# Side-chain replacements in a minibinder for a Marinomonas lipoprotein

The target is a putative lipoprotein from an unclassified Marinomonas, and its sequence here may represent a single domain. The binder is a miniprotein of 89 residues.

Target sequence: MKKSIVILLSFVLVACTTSTPKEWRYRIGPTNDEIHNTGLGFFFEDKKLFQGYEVGSVSDFQKKSILKGKFKFFHVGKRSVKHGVPVGAFVEWVSFVSKKRYGIALDLPKNLPEMMMDTTSASNCQSLFVPKNLVFGLAPNGYVEVYLFNGCWDESVLVSRAFAKEVETEYDKSYALEEQYGINEFHNKNKEFLEKNEMPYWRFQLDQEPISTSYGVISLPPENAK

Starting binder sequence: MEIDVEENKEGGYYRATVRDGDKTATVWIYVPGLKKLKLSKETVAELAAEAYRAYLKRKRRRKRFFIFLVIKDKKGREIRTPVEIELLS

Folding the sequences together gives this model.
Amino acid sequence: MKKSIVILLSFVLVACTTSTPKEWRYRIGPTNDEIHNTGLGFFFEDKKLFQGYEVGSVSDFQKKSILKGKFKFFHVGKRSVKHGVPVGAFVEWVSFVSKKRYGIALDLPKNLPEMMMDTTSASNCQSLFVPKNLVFGLAPNGYVEVYLFNGCWDESVLVSRAFAKEVETEYDKSYALEEQYGINEFHNKNKEFLEKNEMPYWRFQLDQEPISTSYGVISLPPENAK
Amino acid sequence: MEIDVEENKEGGYYRATVRDGDKTATVWIYVPGLKKLKLSKETVAELAAEAYRAYLKRKRRRKRFFIFLVIKDKKGREIRTPVEIELLS
Repeated sequence: MKKSIVILLSFVLVACTTSTPKEWRYRIGPTNDEIHNTGLGFFFEDKKLFQGYEVGSVSDFQKKSILKGKFKFFHVGKRSVKHGVPVGAFVEWVSFVSKKRYGIALDLPKNLPEMMMDTTSASNCQSLFVPKNLVFGLAPNGYVEVYLFNGCWDESVLVSRAFAKEVETEYDKSYALEEQYGINEFHNKNKEFLEKNEMPYWRFQLDQEPISTSYGVISLPPENAK
Repeated sequence: MEIDVEENKEGGYYRATVRDGDKTATVWIYVPGLKKLKLSKETVAELAAEAYRAYLKRKRRRKRFFIFLVIKDKKGREIRTPVEIELLS
């Protein structure tokens, strides 16, 4: 029996067991919108939950880009998570353009650890981050894309996409959402532009297939409400 | 259906075991600030049953399913509880 065969088999077994990153980073941002991120968190295999703090207000409302029909996700939130790679995530935000609150819980691909650690590149834009950052891109119509970002947008890897569900809080029932976060001020400042121009994000509803299952938010009756 | 509920203060969750005929599922119901907010075992069982029924409505059955549940406390405040469901085969 040749030693080369044994070494090859051992190498294959090691490759199958090489590593889940123990620390990674996430980012979140809008496209063609201003948002208030109100929730973000991650589910793990060991049943621990990471609830990130909301990033707050983030803007990428660029009239020039909108007129060109371009999508660009601006992202913020440079938090490290010192835990294994997540198996699921949830995100909630308020879109200023649409005057809606969105929320979604979604699963992440089983091979996410391998994807985060993959340094293979087809361009001159060399990887700056290993593991790749997990990025949540949020559109005004509730469309969500989840990427792996290595510092080079030409090398971004889409790992999930879905449409979030519109949600309402009890506070929203008492105070119309547009009266919150400065949404009315945003619309007053941009009234003419928004009335005259079709927002390009509607094309996602027509041209995109979901990659991952959307679970959404399910409301249950209050305790002792019956 | 039979539902047994266990509290895990360190994990910040209730764990419900749902037995439905020949099917068994585990439901983790995460409660932010579990130390300050306690749910009765009856309420947790109701949440687990609703999560399990939501799982059953899916066309494609995965081992693992994630949702949010929204509950109200006695003061009417909304509490979003992340939930994980796993079917035991």

The site lies mostly on the target's β-strands, where hydrophobic F43, L49, V87 and F90 mix with charged K47, E92 and D107. A loop supplies E45, and the stretch from V167 to E170 also takes part. The binder faces this surface mainly with its third, fourth and fifth strands.

All structures here are computed, so every effect on binding is a prediction and not a measurement. Each round makes one replacement in the best design so far and is judged against that design.

## Round 1: F68Y

Binder F68, on strand 4, rests against target F90 and I104 and shares a backbone hydrogen bond with target I218. Replacing it with tyrosine is predicted to strengthen binding, and F68Y is carried forward.

Y68 touches target F90, E92 and G103 and forms a hydrogen bond to E92, while the I218 bond is no longer seen. Tyrosine probably suits this spot because its ring covers nonpolar surface while its hydroxyl reaches a carboxylate.

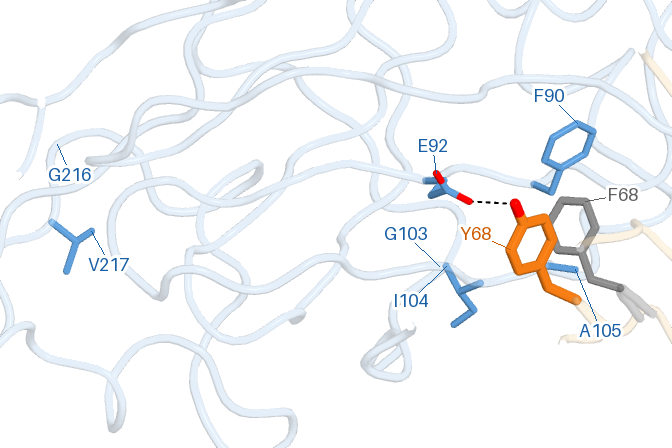
F68Y, with the old side chain in gray, the new one in orange, and target residues including F90, E92 and I104 in blue. Dashes in these pictures mark polar contacts in a single prediction; only those that persist from model to model count as bonds in the text.

## Round 2: Y68P

Proline takes the place of binder Y68, which contacts target F90, E92 and G103. Computed binding goes down sharply, and tyrosine stays.

The variant has no reliable placement on the target. Proline removes both the aromatic ring and the hydroxyl, and its constrained backbone may also distort the strand.

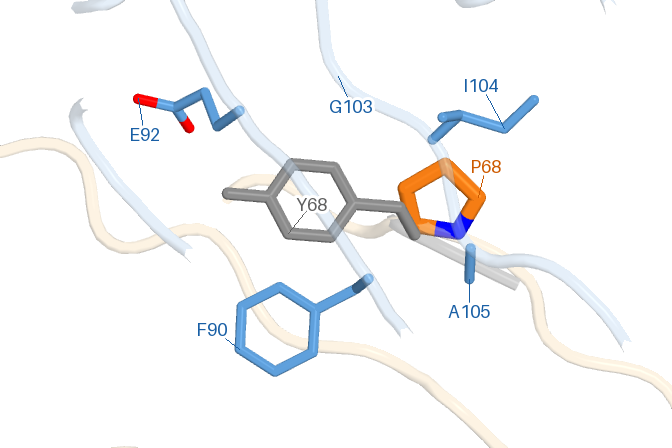
Y68P laid onto the earlier design's pose, beside target F90, E92 and G103.

## Round 3: E84N

Binder E84, on strand 5, touches target F43 and forms a salt bridge with target K47. With asparagine here, the design is far inferior by the score and is set aside.

No dependable bound arrangement emerges. Asparagine is shorter and neutral, so the loss of the charge pair with target K47 is a likely cause.

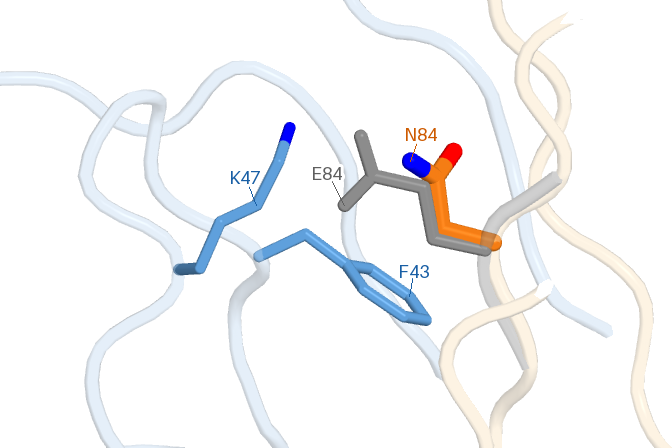
E84N superimposed on the earlier pose, with target F43 and K47.

## Round 4: G11L

Leucine replaces binder G11, a loop residue with no consistent target contact. The replacement is predicted to weaken binding greatly, so glycine remains.

The binder's position becomes uncertain, and the contacts do not explain why. The loop may need backbone angles, or a tight space, that suit glycine alone.

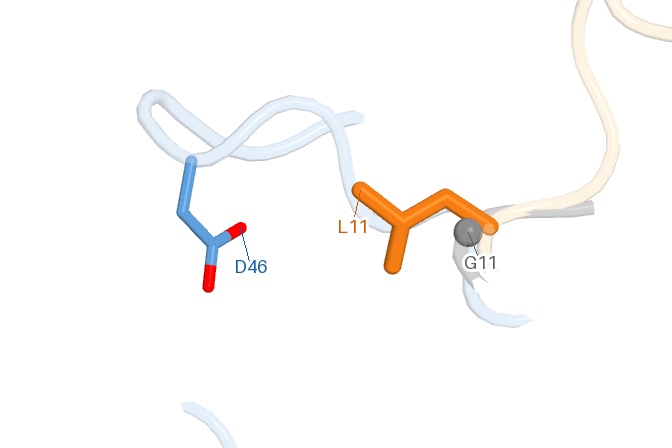
G11L shown with target D46.

## Round 5: Y68R

Binder Y68, with its ring against target F90 and its hydrogen bond to target E92, becomes arginine. The modelled interface deteriorates severely, and Y68 is retained.

The complex cannot be modelled with confidence. Arginine could in principle pair with target E92, but a flexible, charged chain seems a poor substitute for an aromatic ring beside F90.

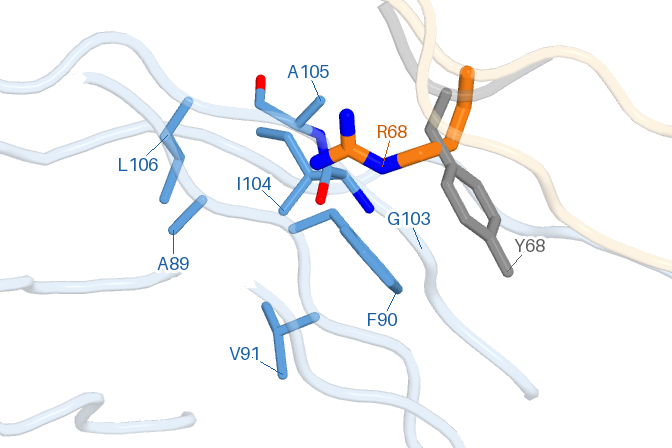
Y68R overlaid on the earlier pose, near target F90, G103, I104 and A105.

## Round 6: F66N

On strand 4, binder F66 lies against target F43, V87, G88 and D107. Asparagine at this position is predicted to diminish binding greatly and is not kept.

The variant finds no convincing fit. A small polar amide probably cannot cover the largely hydrophobic patch that the phenyl ring occupies.

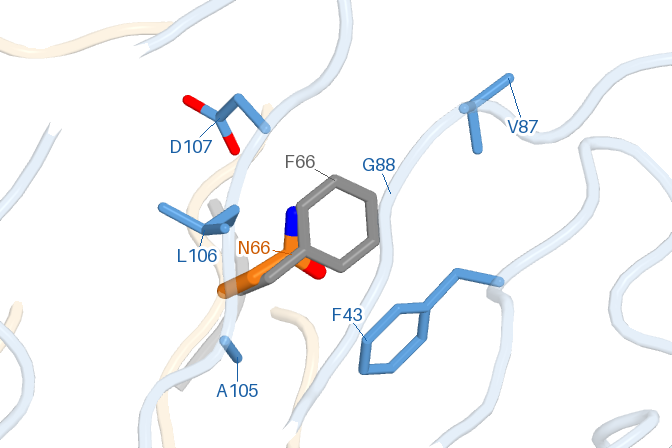
F66N placed on the earlier pose, among target F43, V87, G88 and D107.

## Round 7: R64H

Binder R64, also on strand 4, forms a salt bridge with target E45, touches V87 and sits near the like charge of K47. When histidine replaces it, computed binding goes down steeply, so arginine stays.

The bound position is now poorly defined. Histidine is shorter and mostly uncharged at neutral pH, and it presumably cannot maintain the bridge.

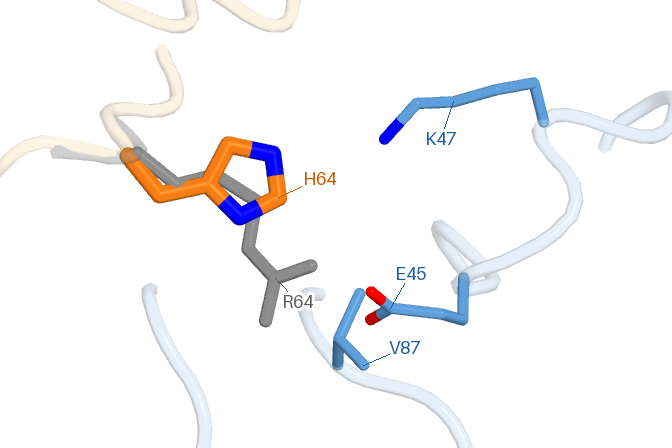
R64H laid onto the earlier pose, with target E45, K47 and V87.

## Round 8: R64E

Glutamate reverses the charge of binder R64, the neighbor of target E45, K47 and V87. By the score, this variant is far inferior, and it is dropped.

No trustworthy complex results. Although an acid might attract target K47, exchanging the E45 salt bridge for repulsion probably outweighs that.

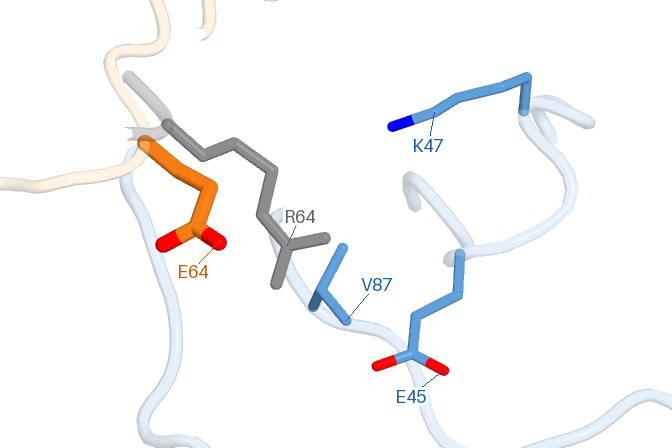
R64E beside target E45, K47 and V87.

## Round 9: R64P

Proline is substituted for binder R64, which pairs with target E45 and leans on V87. The modelled interface deteriorates badly, leaving the best design so far unchanged.

The binder shifts, and P64 only grazes target D107. The missing salt bridge is again a plausible cause, perhaps compounded by proline's poor fit in a strand.

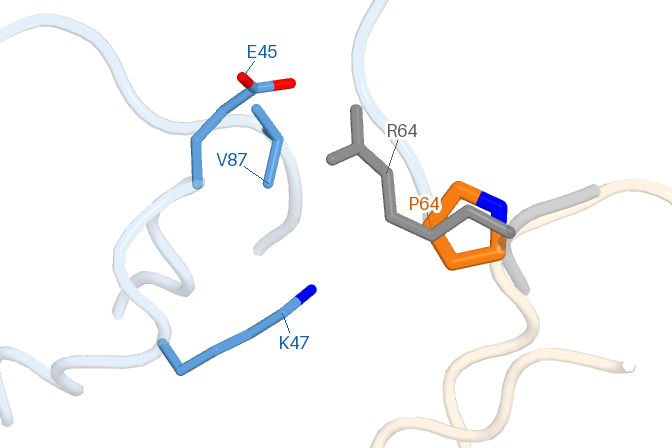
R64P with target E45, K47 and V87.

## Round 10: Y30W

Binder Y30, on strand 3, touches target F43 in the best design so far. Tryptophan in its place is predicted to boost binding, and the design now carries F68Y+Y30W.

W30 spans target F43, K47 and L49. The binder also moves: its V70 meets target V217 and makes a backbone hydrogen bond with I218, while its K72 settles against target E170 and leaves the like charge of target K173. The larger ring probably covers more nonpolar surface, including the lysine's hydrocarbon stem, though the repositioning may contribute too.

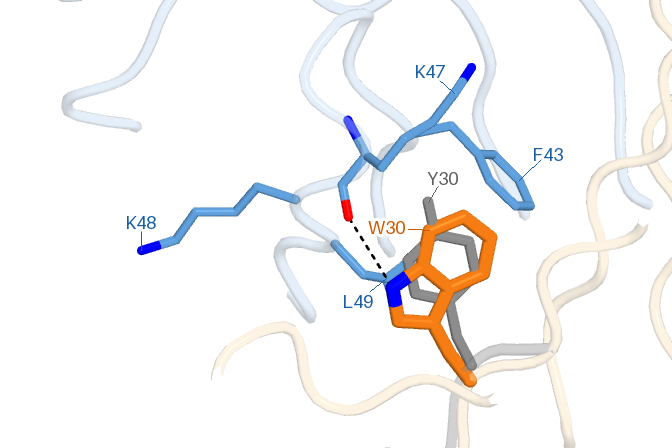
Y30W, with the old binder laid onto the new pose, beside target F43, K47 and L49.

## Round 11: E78I

On strand 5, binder E78 touches target T169 and hydrogen-bonds to the backbone of target E170. Isoleucine leaves computed binding about the same and is not adopted.

I78 contacts target E168, T169 and K173. As the binder shifts, its R80 gains contact with target T169 and its K72 loses contact with target E170. The new packing may roughly offset the interactions given up.

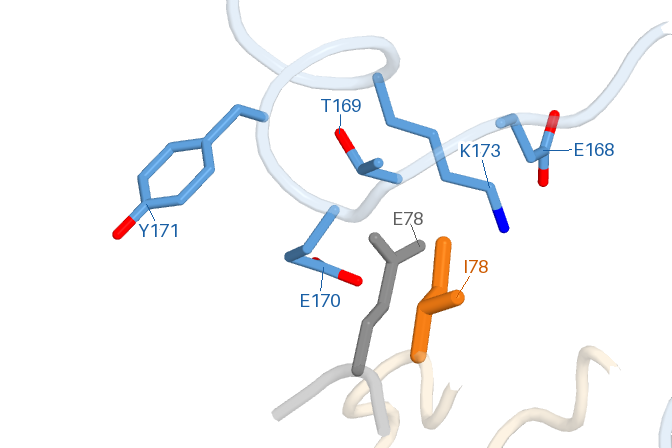
E78I near target E168, T169, E170 and K173.

## Round 12: E42W

Binder E42, in helix 1, has no lasting contact with the target. Changing it to tryptophan is predicted to weaken binding, so glutamate is retained.

W42 has no regular partner either, leaving the result unexplained by contacts. A bulky aromatic group may be less compatible with this part of the binder itself.

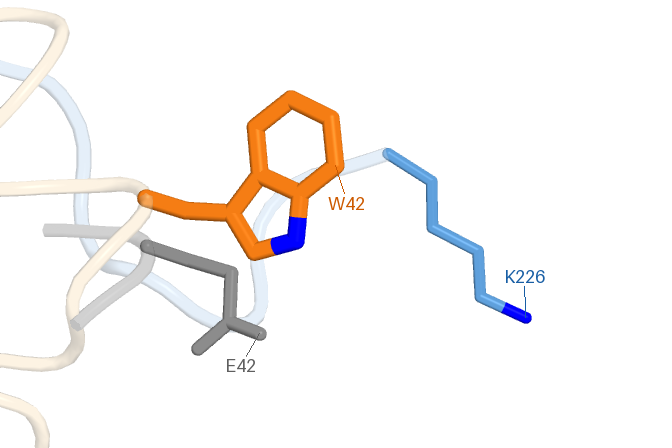
E42W shown with target K226.

## Round 13: F65A

Alanine replaces binder F65, a strand 4 residue that only brushes target T213 and S214. Computed binding goes up, and the best design so far becomes F68Y+Y30W+F65A.

A65 makes marginal contact with target D107. The binder repositions, its V70 losing target V217 and I218 and its E84 losing target F43. These contacts do not account for the gain, though removing a bulky ring may let the rest of the strand settle more comfortably.

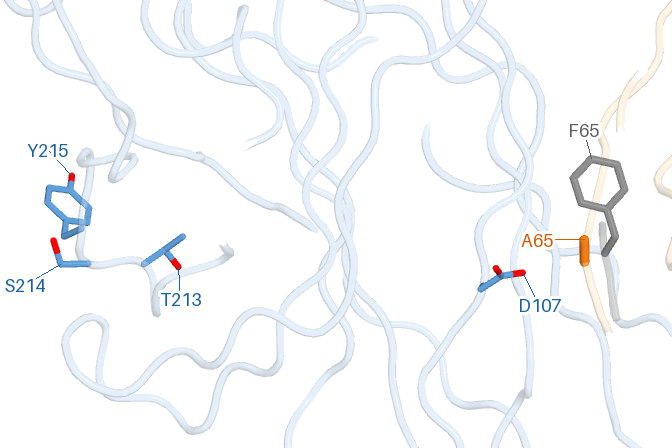
F65A with target D107, T213, S214 and Y215.

## Round 14: P82L

Binder P82, on strand 5, nestles among target F43, L49 and F90. Leucine here is far inferior by the score, and proline stays.

The binder is displaced, and L82 keeps target F43 and F90 but loses L49. Both side chains are nonpolar, which suggests that proline's compact shape matters more than added hydrophobic bulk.

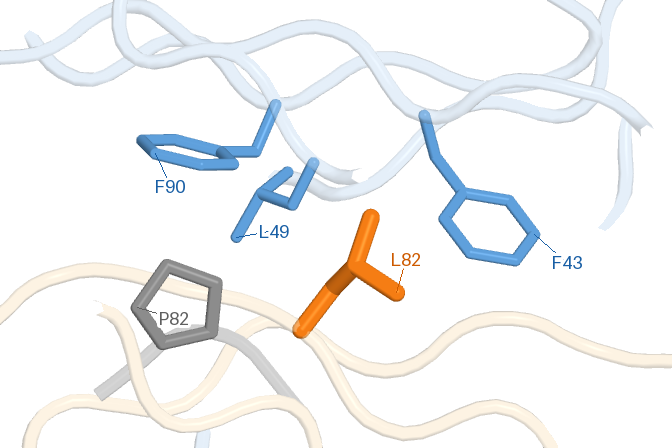
P82L among target F43, L49 and F90.

## Round 15: W28Y

Binder W28, on strand 3, lies along target K47. With tyrosine instead, the design is about level by the score, so the best design so far keeps W28.

Y28 also rests on target K47. Either aromatic ring appears able to supply this contact.

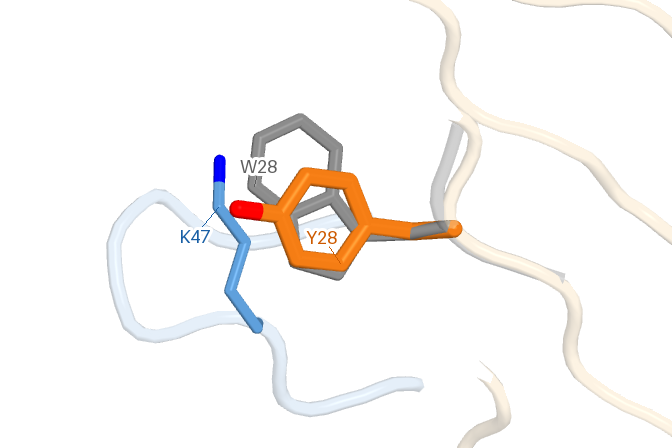
W28Y next to target K47.

## Round 16: E84R

Arginine replaces binder E84, which touches target K47 and forms a salt bridge with it. This is predicted to diminish binding severely, and glutamate remains.

The variant lacks a well-defined bound position. Arginine would bring a positive charge toward target K47. Since neutral asparagine also fares poorly, the shared cause is probably the loss of the acid.

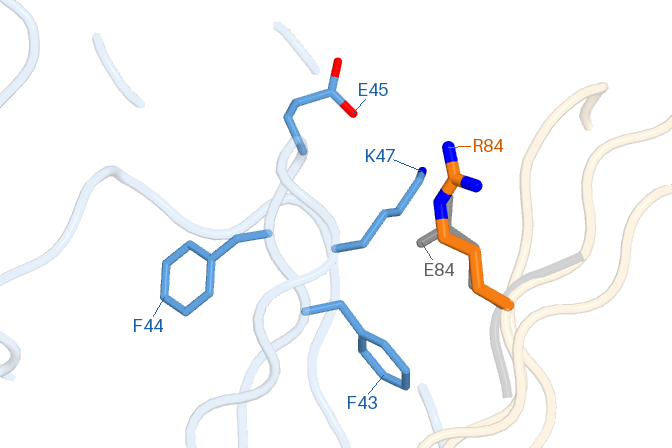
E84R superimposed on the earlier pose, near target F43, E45 and K47.

## Round 17: R64Q

Binder R64, still bridging to target E45 and touching V87, becomes glutamine. The modelled interface deteriorates markedly, and the replacement is discarded.

The binder moves, leaving Q64 without a consistent target contact. A fairly long polar side chain apparently does not suffice without arginine's charge and reach.

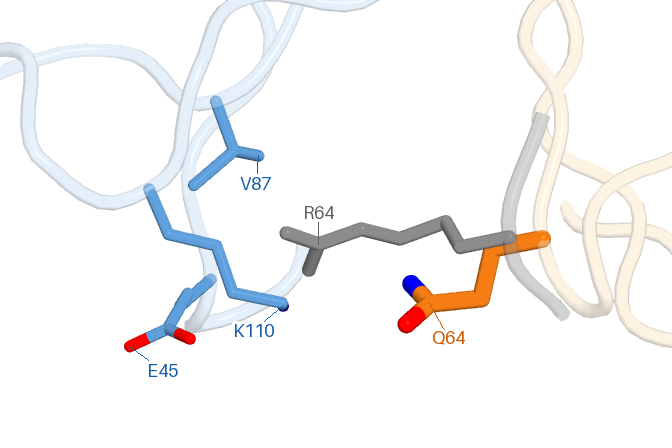
R64Q with target E45, V87 and K110.

## Round 18: R64A

Alanine trims binder R64 to a methyl group, removing the atoms that reach target E45 and V87. Computed binding goes down by a wide margin, so R64 is kept.

The binder cannot be placed reliably. Like the other replacements here, alanine lacks a long, positively charged side chain, the simplest explanation for their common outcome.

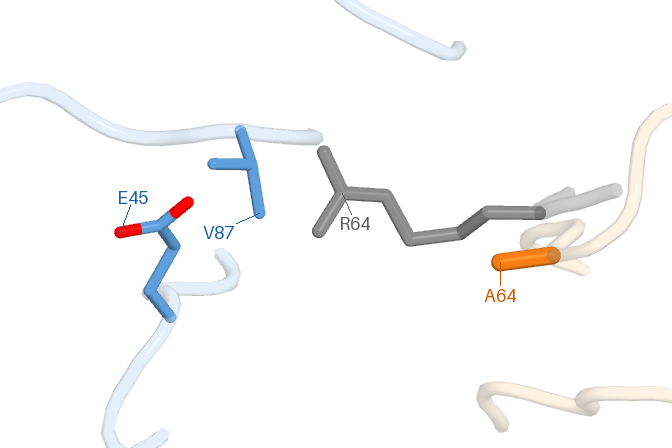
R64A beside target E45 and V87.

## The resulting design: F68Y+Y30W+F65A

The best design overall carries F68Y+Y30W+F65A. It is far superior to the starting binder by the score, and its interface is modelled with confidence.

Final binder sequence: MEIDVEENKEGGYYRATVRDGDKTATVWIWVPGLKKLKLSKETVAELAAEAYRAYLKRKRRRKRAFIYLVIKDKKGREIRTPVEIELLS

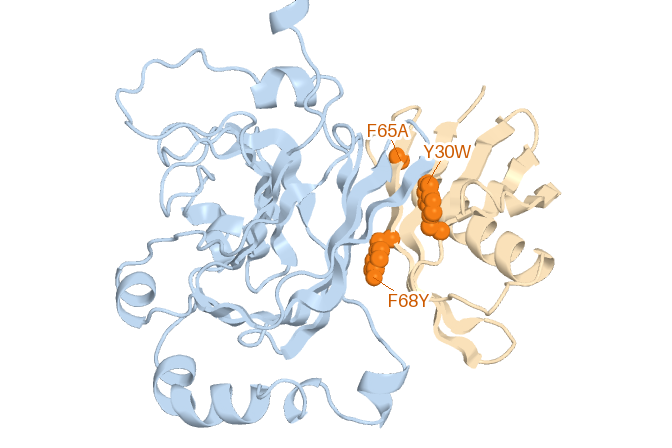
The whole final complex, with the target in pale blue, the binder in pale orange, and the side chains changed by F68Y+Y30W+F65A as orange spheres.

## What this target wants from a binder

The predictions favor aromatic side chains over the target's hydrophobic strands. Binder W30 covers target F43, K47 and L49, and binder F66 covers target F43, V87 and G88. At binder position 68, tyrosine combines a ring against target F90 with a hydrogen bond to E92. Compact proline at binder position 82 fits among target F43, L49 and F90.

They also favor matched charges beside this patch: arginine at binder position 64 for target E45, and glutamate at binder position 84 for target K47. Binder K72 and R80 form further salt bridges, with target E170 and E92 respectively, but their importance is untested.

Elsewhere on the binder, alanine is preferred to phenylalanine at position 65, while position 28 accepts tryptophan or tyrosine and position 78 accepts glutamate or isoleucine. The predictions argue against neutralizing or reversing the charges at 64 and 84, removing the aromatic rings at 66 and 68, putting proline at 64 or 68, and enlarging P82 to leucine. Even without steady target contacts, binder G11 and E42 are favored over the bulky hydrophobic replacements tried.